Scientist: A loop tyrosine sits amid the site on our target, an SCP2 domain-containing protein from Pseudomonadota.

The target reads: MKLAFASAAWVDEARRVLEDLVSTRGEAGRKFSVCERFTTAPTDVAPSGTAAWHFRIDGKSVTVGAGEIGDADVQITADYRATLPAARLVYTREILAARATQRAAAPPPGIKGDMTKAPPYLVELHNRLALVTV

The starting nanobody, numbered sequentially, reads: QVQLQESGGGLVQAGGSLRLSCAASGTTFIIFLMGWYRQAPGKERELVAGIFFNGSTIYADSVKSRFTISRDNAKNTVYLQMNSLKPEDTAVYYCAADLNYYDGYFYWGQGTQVTVSS

The two are predicted to dock like this:
Amino acid sequence: MKLAFASAAWVDEARRVLEDLVSTRGEAGRKFSVCERFTTAPTDVAPSGTAAWHFRIDGKSVTVGAGEIGDADVQITADYRATLPAARLVYTREILAARATQRAAAPPPGIKGDMTKAPPYLVELHNRLALVTV
Amino acid sequence: QVQLQESGGGLVQAGGSLRLSCAASGTTFIIFLMGWYRQAPGKERELVAGIFFNGSTIYADSVKSRFTISRDNAKNTVYLQMNSLKPEDTAVYYCAADLNYYDGYFYWGQGTQVTVSS
């Protein structure tokens, strides 16, 4: 039961996870949105060659969709293949220890925006998605 | 462009303390995960401690009761308080960071030398 990174099925799972996290841990008044673009994506993931998705958190509700949005608080652009190892990585002590010999990643992603309002539960979002990502 | 700059290393007697700092520059946003690794002469680099943006921490067993990692999110700075230092703590200490909360690219600083004399 593995899902191709940033595919339509993957975005559907991200929606399910986010809806769960936001409904149980969301805070009134917290608004935060992210848009992510992954270039050089396989054509079976994104026919255009760019896979994109986004989410908007508003208190205890969230909307999630495929494609770009122009007004997200944080805009991320990264290479699809360069991102896969991190997207599949569950953050545990054993995995962080294993990264000690990892060389620096390829050129960093383009990140624009302000992460200071990021909800604390996004670590769990990452880890839950990493378990099902190929 | 984000850069990681370590400071606070030096020579210290066994039983002493040092506080390392790592400042991330080139961004005004909170870095998802910051941490410390170390490499002793002739050994592979190993995890010391990590701290997520939400304050959750991970420690290597060898340092757990003696070292404390903390962060100041307003300054994008991570700290490593090292107490009860032993000669085996002698190493180059590297700051590391993931910028993204789920797609992280992993960055290394240049390292700062810590030498613990007996």
């Amino acid at each position: 039961m593995k899902l191709a990174f940033a595919s339509a099925a993957w975005v559907d799972e991200a929606r399910r996870v986010l809806e769960d996290l936001v409904s149980t841990r969301g805070e009134a008044g917290r608004k935060f949105s992210v848009c992510e673009r992954f270039t050089t994506a396989p054509t079976d993931v994104a026919p255009s060659g760019t896979a994109a998705w986004h989410f908007r958190i508003d208190g205890k509700s969230v909307t999630v969709g495929a494609g770009e949005i122009g007004d997200a608080d944080v805009q991320i652009t990264a290479d699809y293949r360069a991102t896969l190892p991190a997207a599949r990585l569950v953050y545990t002590r054993e995995i962080l220890a294993a990264r000690a010999t990892q060389r620096a990643a390829a050129p960093p992603p383009g990140i624009k925006g302000d992460m200071t309002k990021a909800p604390p539960y996004l670590v769990e979002l990452h880890n839950r998605l990493a378990l099902v990502t190929v | 462009q984000v850069q990681l700059q370590e400071s606070g290393g030096g020579l210290v007697q066994a039983g002493g303390s040092l506080r390392l700092s790592c400042a991330a520059s080139g961004t005004t946003f909170i870095i998802f995960l910051m941490g410390w690794y170390r490499q002793a002469p002739g050994k592979e680099r190993e995890l010391v401690a990590g701290i997520f943006f939400n304050g959750s921490t991970i420690y290597a067993d060898s340092v757990k009761s003696r070292f404390t990692i903390s962060r100041d999110n307003a300054k994008n700075t991570v700290y490593l308080q090292m107490n009860s230092l032993k000669p085996e703590d002698t190493a180059v200490y590297y700051c590391a960071a993931d910028l993204n909360y789920y797609d992280g690219y992993f960055y290394w600083g240049q390292g700062t030398q810590v030498t613990v004399s007996s």

How do they meet?

Colleague: Every structure and binding effect here is inferred by computation, not measured. That tyrosine, target Tyr91, touches binder Phe32, Leu33 and Phe52. Binder Asp98 pairs with target Arg99, while the framework covers target Leu96 and Ala100.

Scientist: What comes of giving the binder aspartate in place of Asn54 and phenylalanine in place of Asn100?

Colleague: The pair is expected to enhance affinity and becomes the current lead. Position 54 still touches target Pro120, while the new ring reaches target Ile111, where asparagine had no steady partner. Added hydrophobic contact may explain the gain.

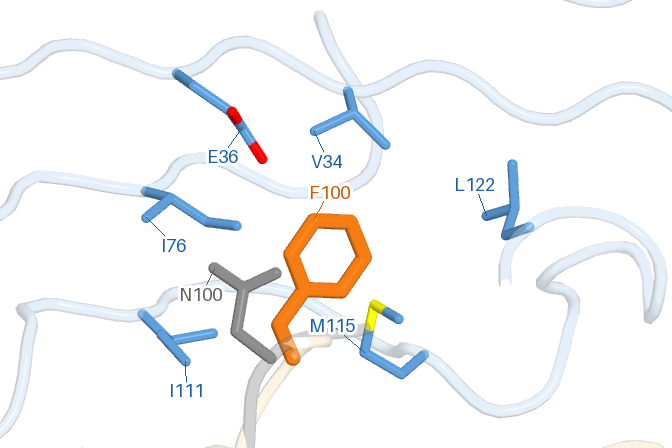
Phenylalanine (orange) in place of Asn100 (gray), with target Ile111 and Met115 in blue. The close-ups each come from a single predicted structure, whose polar contacts are dashed; the text counts only contacts that most of the models share.

Scientist: And serine in place of Tyr101, with valine in place of Asp103?

Colleague: The mutant is computed to be about neutral, so the lead stays. A hydrogen bond to target Glu36 and a salt bridge to target Arg99 go, perhaps offset by new contacts with target His126 and Leu122.

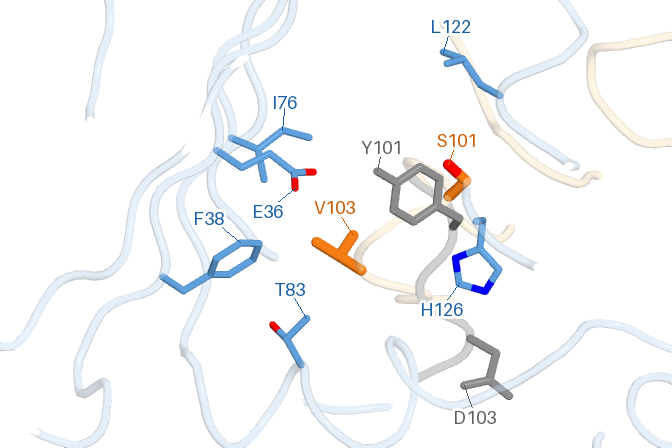
Serine at 101 and valine at 103, with target Glu36, Ile76 and His126.

Scientist: What about aspartate in place of Leu33 and valine in place of Phe100?

Colleague: That is expected to reduce affinity sharply. The old residues covered target Tyr91, Leu96 and Ile111. No reliable pose emerges, so a penalty for burying charge is only an inference.

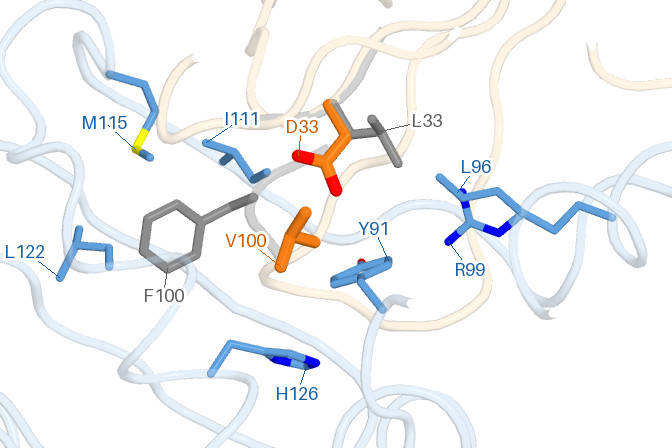
Aspartate at 33 and valine at 100, with target Tyr91, Leu96 and Ile111.

Scientist: Glutamate in place of Leu33, with valine in place of Tyr101?

Colleague: This is computed to be strongly unfavorable, again with an uncertain pose. It puts charge where leucine met target Tyr91 and Leu96, and removes the hydroxyl that bonded to target Glu36.

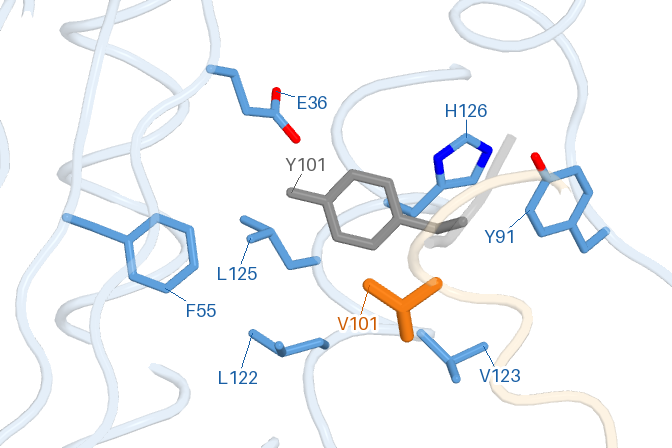
Valine at 101, with target Glu36 and His126.

Scientist: Histidine in place of Leu33, threonine in place of Asp54 and aspartate in place of Phe100?

Colleague: Together they are expected to reduce affinity greatly. The binder cannot be placed reliably, but polar groups plausibly make poor partners for target Leu96 and Ile111.

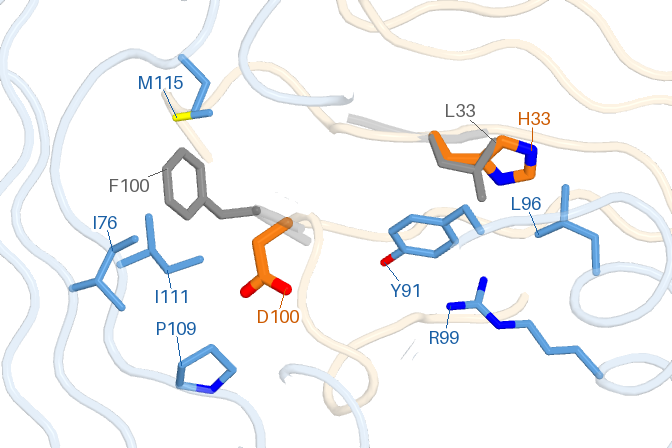
Histidine at 33 and aspartate at 100, with target Leu96 and Ile111.

Scientist: How about valine in place of Phe52, asparagine in place of Phe100 and serine in place of Tyr105?

Colleague: The set is computed to be very unfavorable, with no dependable geometry. It strips away rings that lay against target Tyr91, Val123, Ile111 and the proline-rich loop, probably sacrificing buried surface.

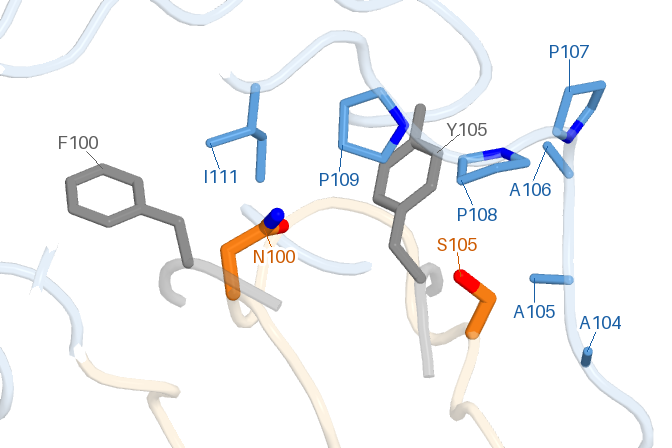
Asparagine at 100 and serine at 105, with target Pro108 and Ile111.

Scientist: Lysine in place of Asp98 and aspartate in place of Tyr105?

Colleague: These are expected to reduce affinity. Position 98 trades its salt bridge with target Arg99 for likely repulsion, and position 105 leaves the target's prolines for its Arg103 through Ala105.

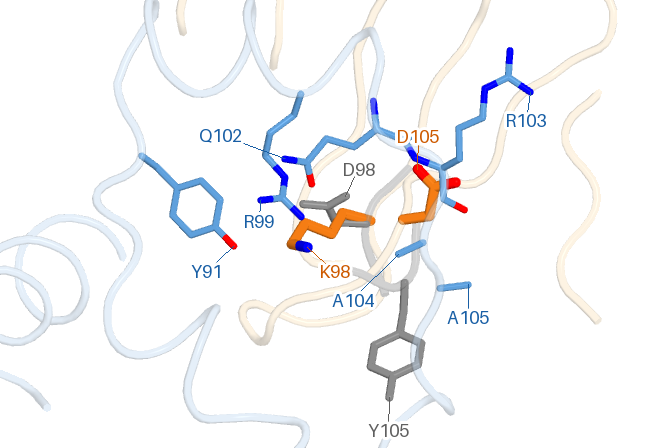
Lysine at 98 and aspartate at 105, with target Arg99 and Arg103.

Scientist: Methionine in place of Asp98, threonine in place of Phe100 and valine in place of Gly104?

Colleague: That mutant is computed to be unfavorable, and its pose is unresolved. Methionine cannot keep the salt bridge to target Arg99, and threonine offers target Ile111 less surface, so either could contribute.

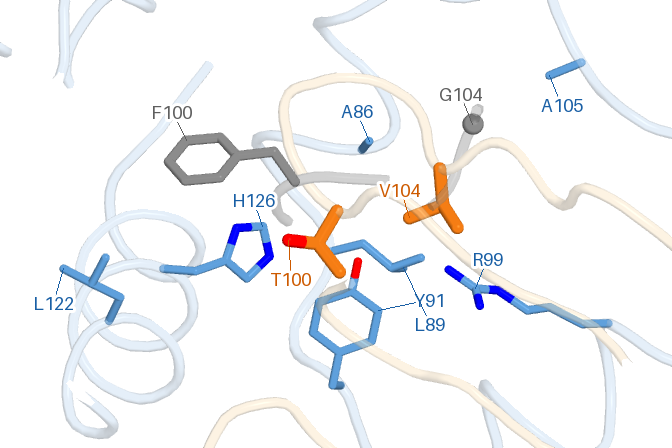
Threonine at 100 and valine at 104, with target Ala86, Tyr91 and Arg99.

Scientist: What of valine in place of Phe29, aspartate in place of Gly104 and histidine in place of Phe106?

Colleague: This combination is computed to be favorable and becomes the current lead. Position 106 moves from target Gln102 to Arg99, while the other two make little contact. With some proline packing lost too, the contacts don't clearly explain the gain.

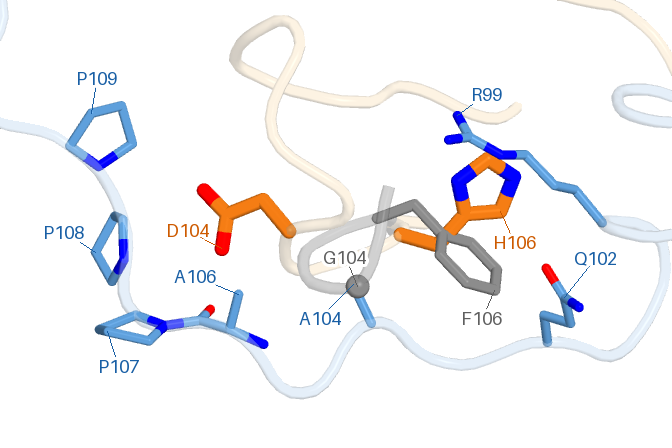
Aspartate at 104 and histidine at 106, with target Arg99, Gln102 and Ala104.

Scientist: Tyrosine in place of Gly50 and isoleucine in place of Phe100?

Colleague: They are expected to reduce affinity. The tyrosine reaches target Leu96, but binder Leu33 and Tyr37 lose their packing there, suggesting crowding. Isoleucine also gives up the ring's contacts with target Ile76 and Ile111.

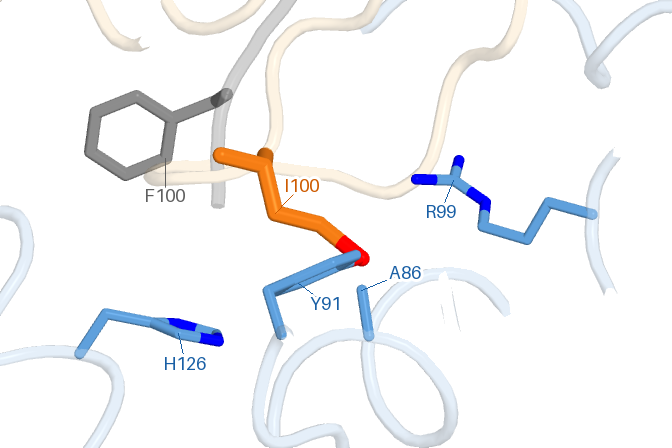
Isoleucine at 100, with target Ala86 and Tyr91.

Scientist: Tryptophan in place of Phe32, with glycine in place of Asp104?

Colleague: The pair is computed to be strongly unfavorable. Tryptophan keeps target Tyr91 and adds Val123 and His126, while position 104 remains marginal. However, binder Phe52 loses target Val123, and binder Ile58 loses target Thr92 and Leu96, possibly outweighing those additions.

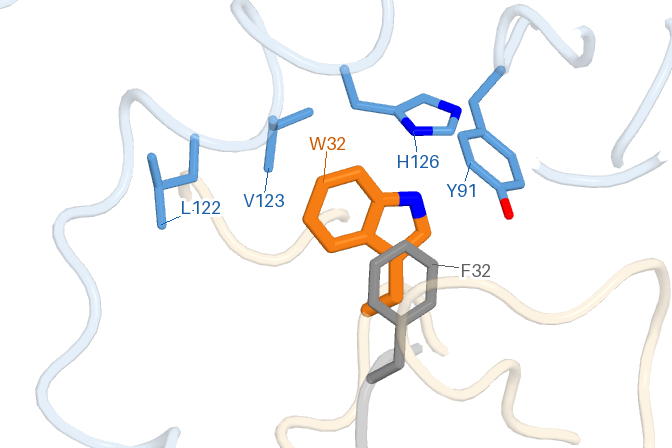
Tryptophan at 32, with target Tyr91, Val123 and His126.

Scientist: Phenylalanine in place of Val29, tryptophan in place of Phe32 and arginine in place of Tyr101?

Colleague: This mutant is expected to enhance affinity greatly and takes over as the current lead. Unlike valine, the phenylalanine settles against target Val74, Ile111, Gly113 and Met115. Tryptophan hydrogen-bonds to target Tyr91, and arginine turns a hydrogen bond with target Glu36 into a salt bridge. No single change can claim the credit.

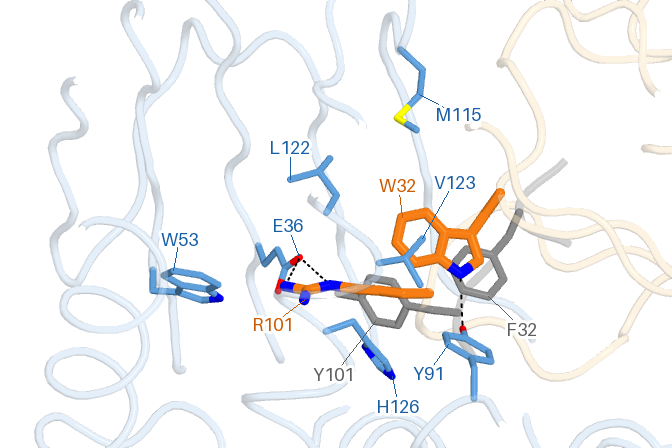
Tryptophan at 32 and arginine at 101, with target Glu36, Tyr91 and His126.

Scientist: Lysine in place of Phe29, leucine in place of Ile58 and arginine in place of Asp103?

Colleague: These are expected to reduce affinity substantially. Lysine only grazes target Ile111, vacating the ring's nonpolar patch, a likely cost. Leucine loses target Arg93, while position 103 still touches target Pro109.

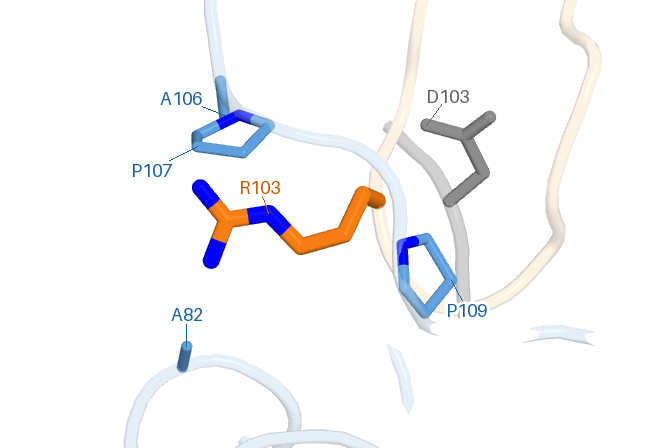
Arginine at 103, with target Pro107 and Pro109.

Scientist: What about glycine in place of Tyr102 and phenylalanine in place of His106?

Colleague: That is computed to be unfavorable. Tyrosine filled a pocket including target Glu36, Phe38 and Ile76, and histidine bonded to the backbone of target Ala106. Their replacements meet target Tyr91 and Arg99, but the binder shifts and its Phe29 loses much of its packing.

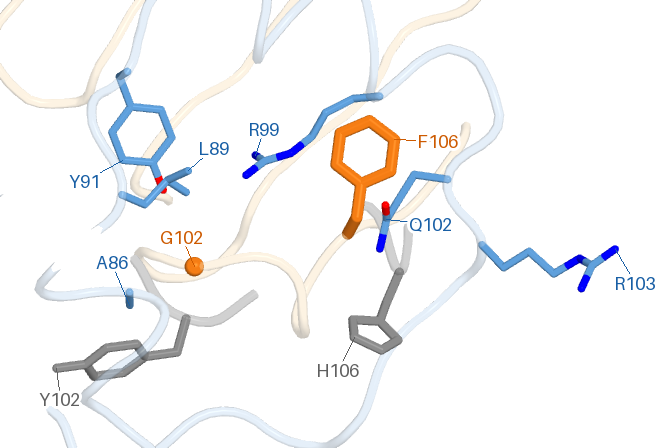
Glycine at 102 and phenylalanine at 106, with target Tyr91 and Arg99.

Scientist: Methionine in place of Phe53 and valine in place of Phe100?

Colleague: The changes are expected to reduce affinity. Both positions lose target Met115, and position 53 also loses target Leu122. Both replacements are hydrophobic, so size and shape may matter here.

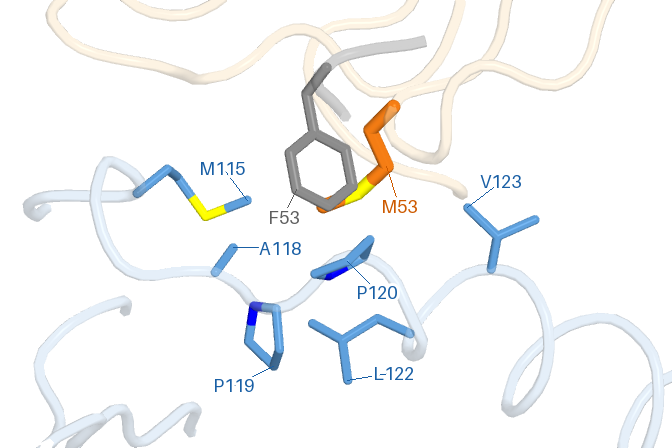
Methionine at 53, with target Met115, Leu122 and Val123.

Scientist: Serine in place of Phe29, tyrosine in place of Arg101 and leucine in place of Tyr102?

Colleague: The result is computed to be highly unfavorable. Serine merely brushes target Met115, the salt bridge to target Glu36 reverts to a hydrogen bond, and leucine fills less of its pocket. These losses may compound.

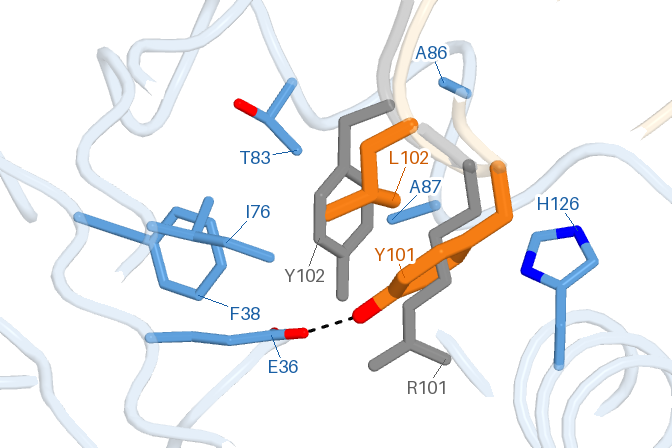
Tyrosine at 101 and leucine at 102, with target Glu36, Phe38 and His126.

Scientist: Glycine in place of Tyr102 and glycine in place of Asp104?

Colleague: This pair is expected to enhance affinity and becomes the current lead. The tyrosine's pocket contacts and the aspartate's salt bridge to target Arg99 vanish, while the backbone at 102 bonds to that arginine and binder Trp32 gains target Met115. Perhaps a flexible loop seats better, but each glycine also appears in a losing mutant, so context seems important.

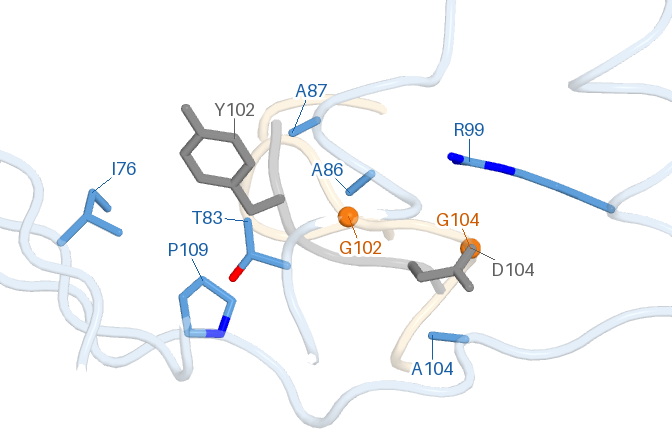
Glycines at 102 and 104, with target Ile76, Ala86 and Arg99.

Scientist: Which design comes out best overall?

Colleague: That one, with predicted affinity far above the start. It carries Trp32, Asp54, Phe100, Arg101, Gly102 and His106: QVQLQESGGGLVQAGGSLRLSCAASGTTFIIWLMGWYRQAPGKERELVAGIFFDGSTIYADSVKSRFTISRDNAKNTVYLQMNSLKPEDTAVYYCAADLFRGDGYHYWGQGTQVTVSS

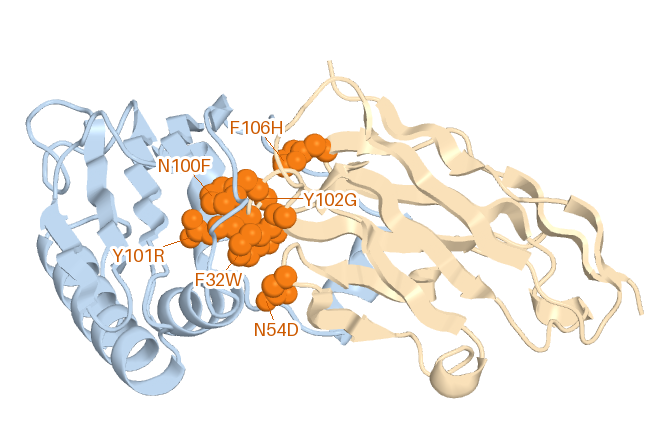
The final complex, with the target pale blue, the binder pale orange and side chains differing from the start as orange spheres.

Scientist: So what does this target want from a binder?

Colleague: The predictions favor aromatic rings at binder positions 29, 53 and 100, around target Met115 and its nonpolar neighbors. They favor surrounding target Tyr91 with binder Trp32, Leu33 and Phe52, though the tryptophan's value appears to depend on accompanying changes. Charges should complement each other, with binder Asp98 facing target Arg99 and binder Arg101 facing target Glu36. Glycine at binder 102 is favored alongside Gly104 and His106.

Since the changes come in groups, the warnings are inferences. On the binder, the predictions argue against polar or charged residues at 33, lysine or serine at 29, positive charge at 98, bulk at 50, and giving up the rings at 52, 53 and 100.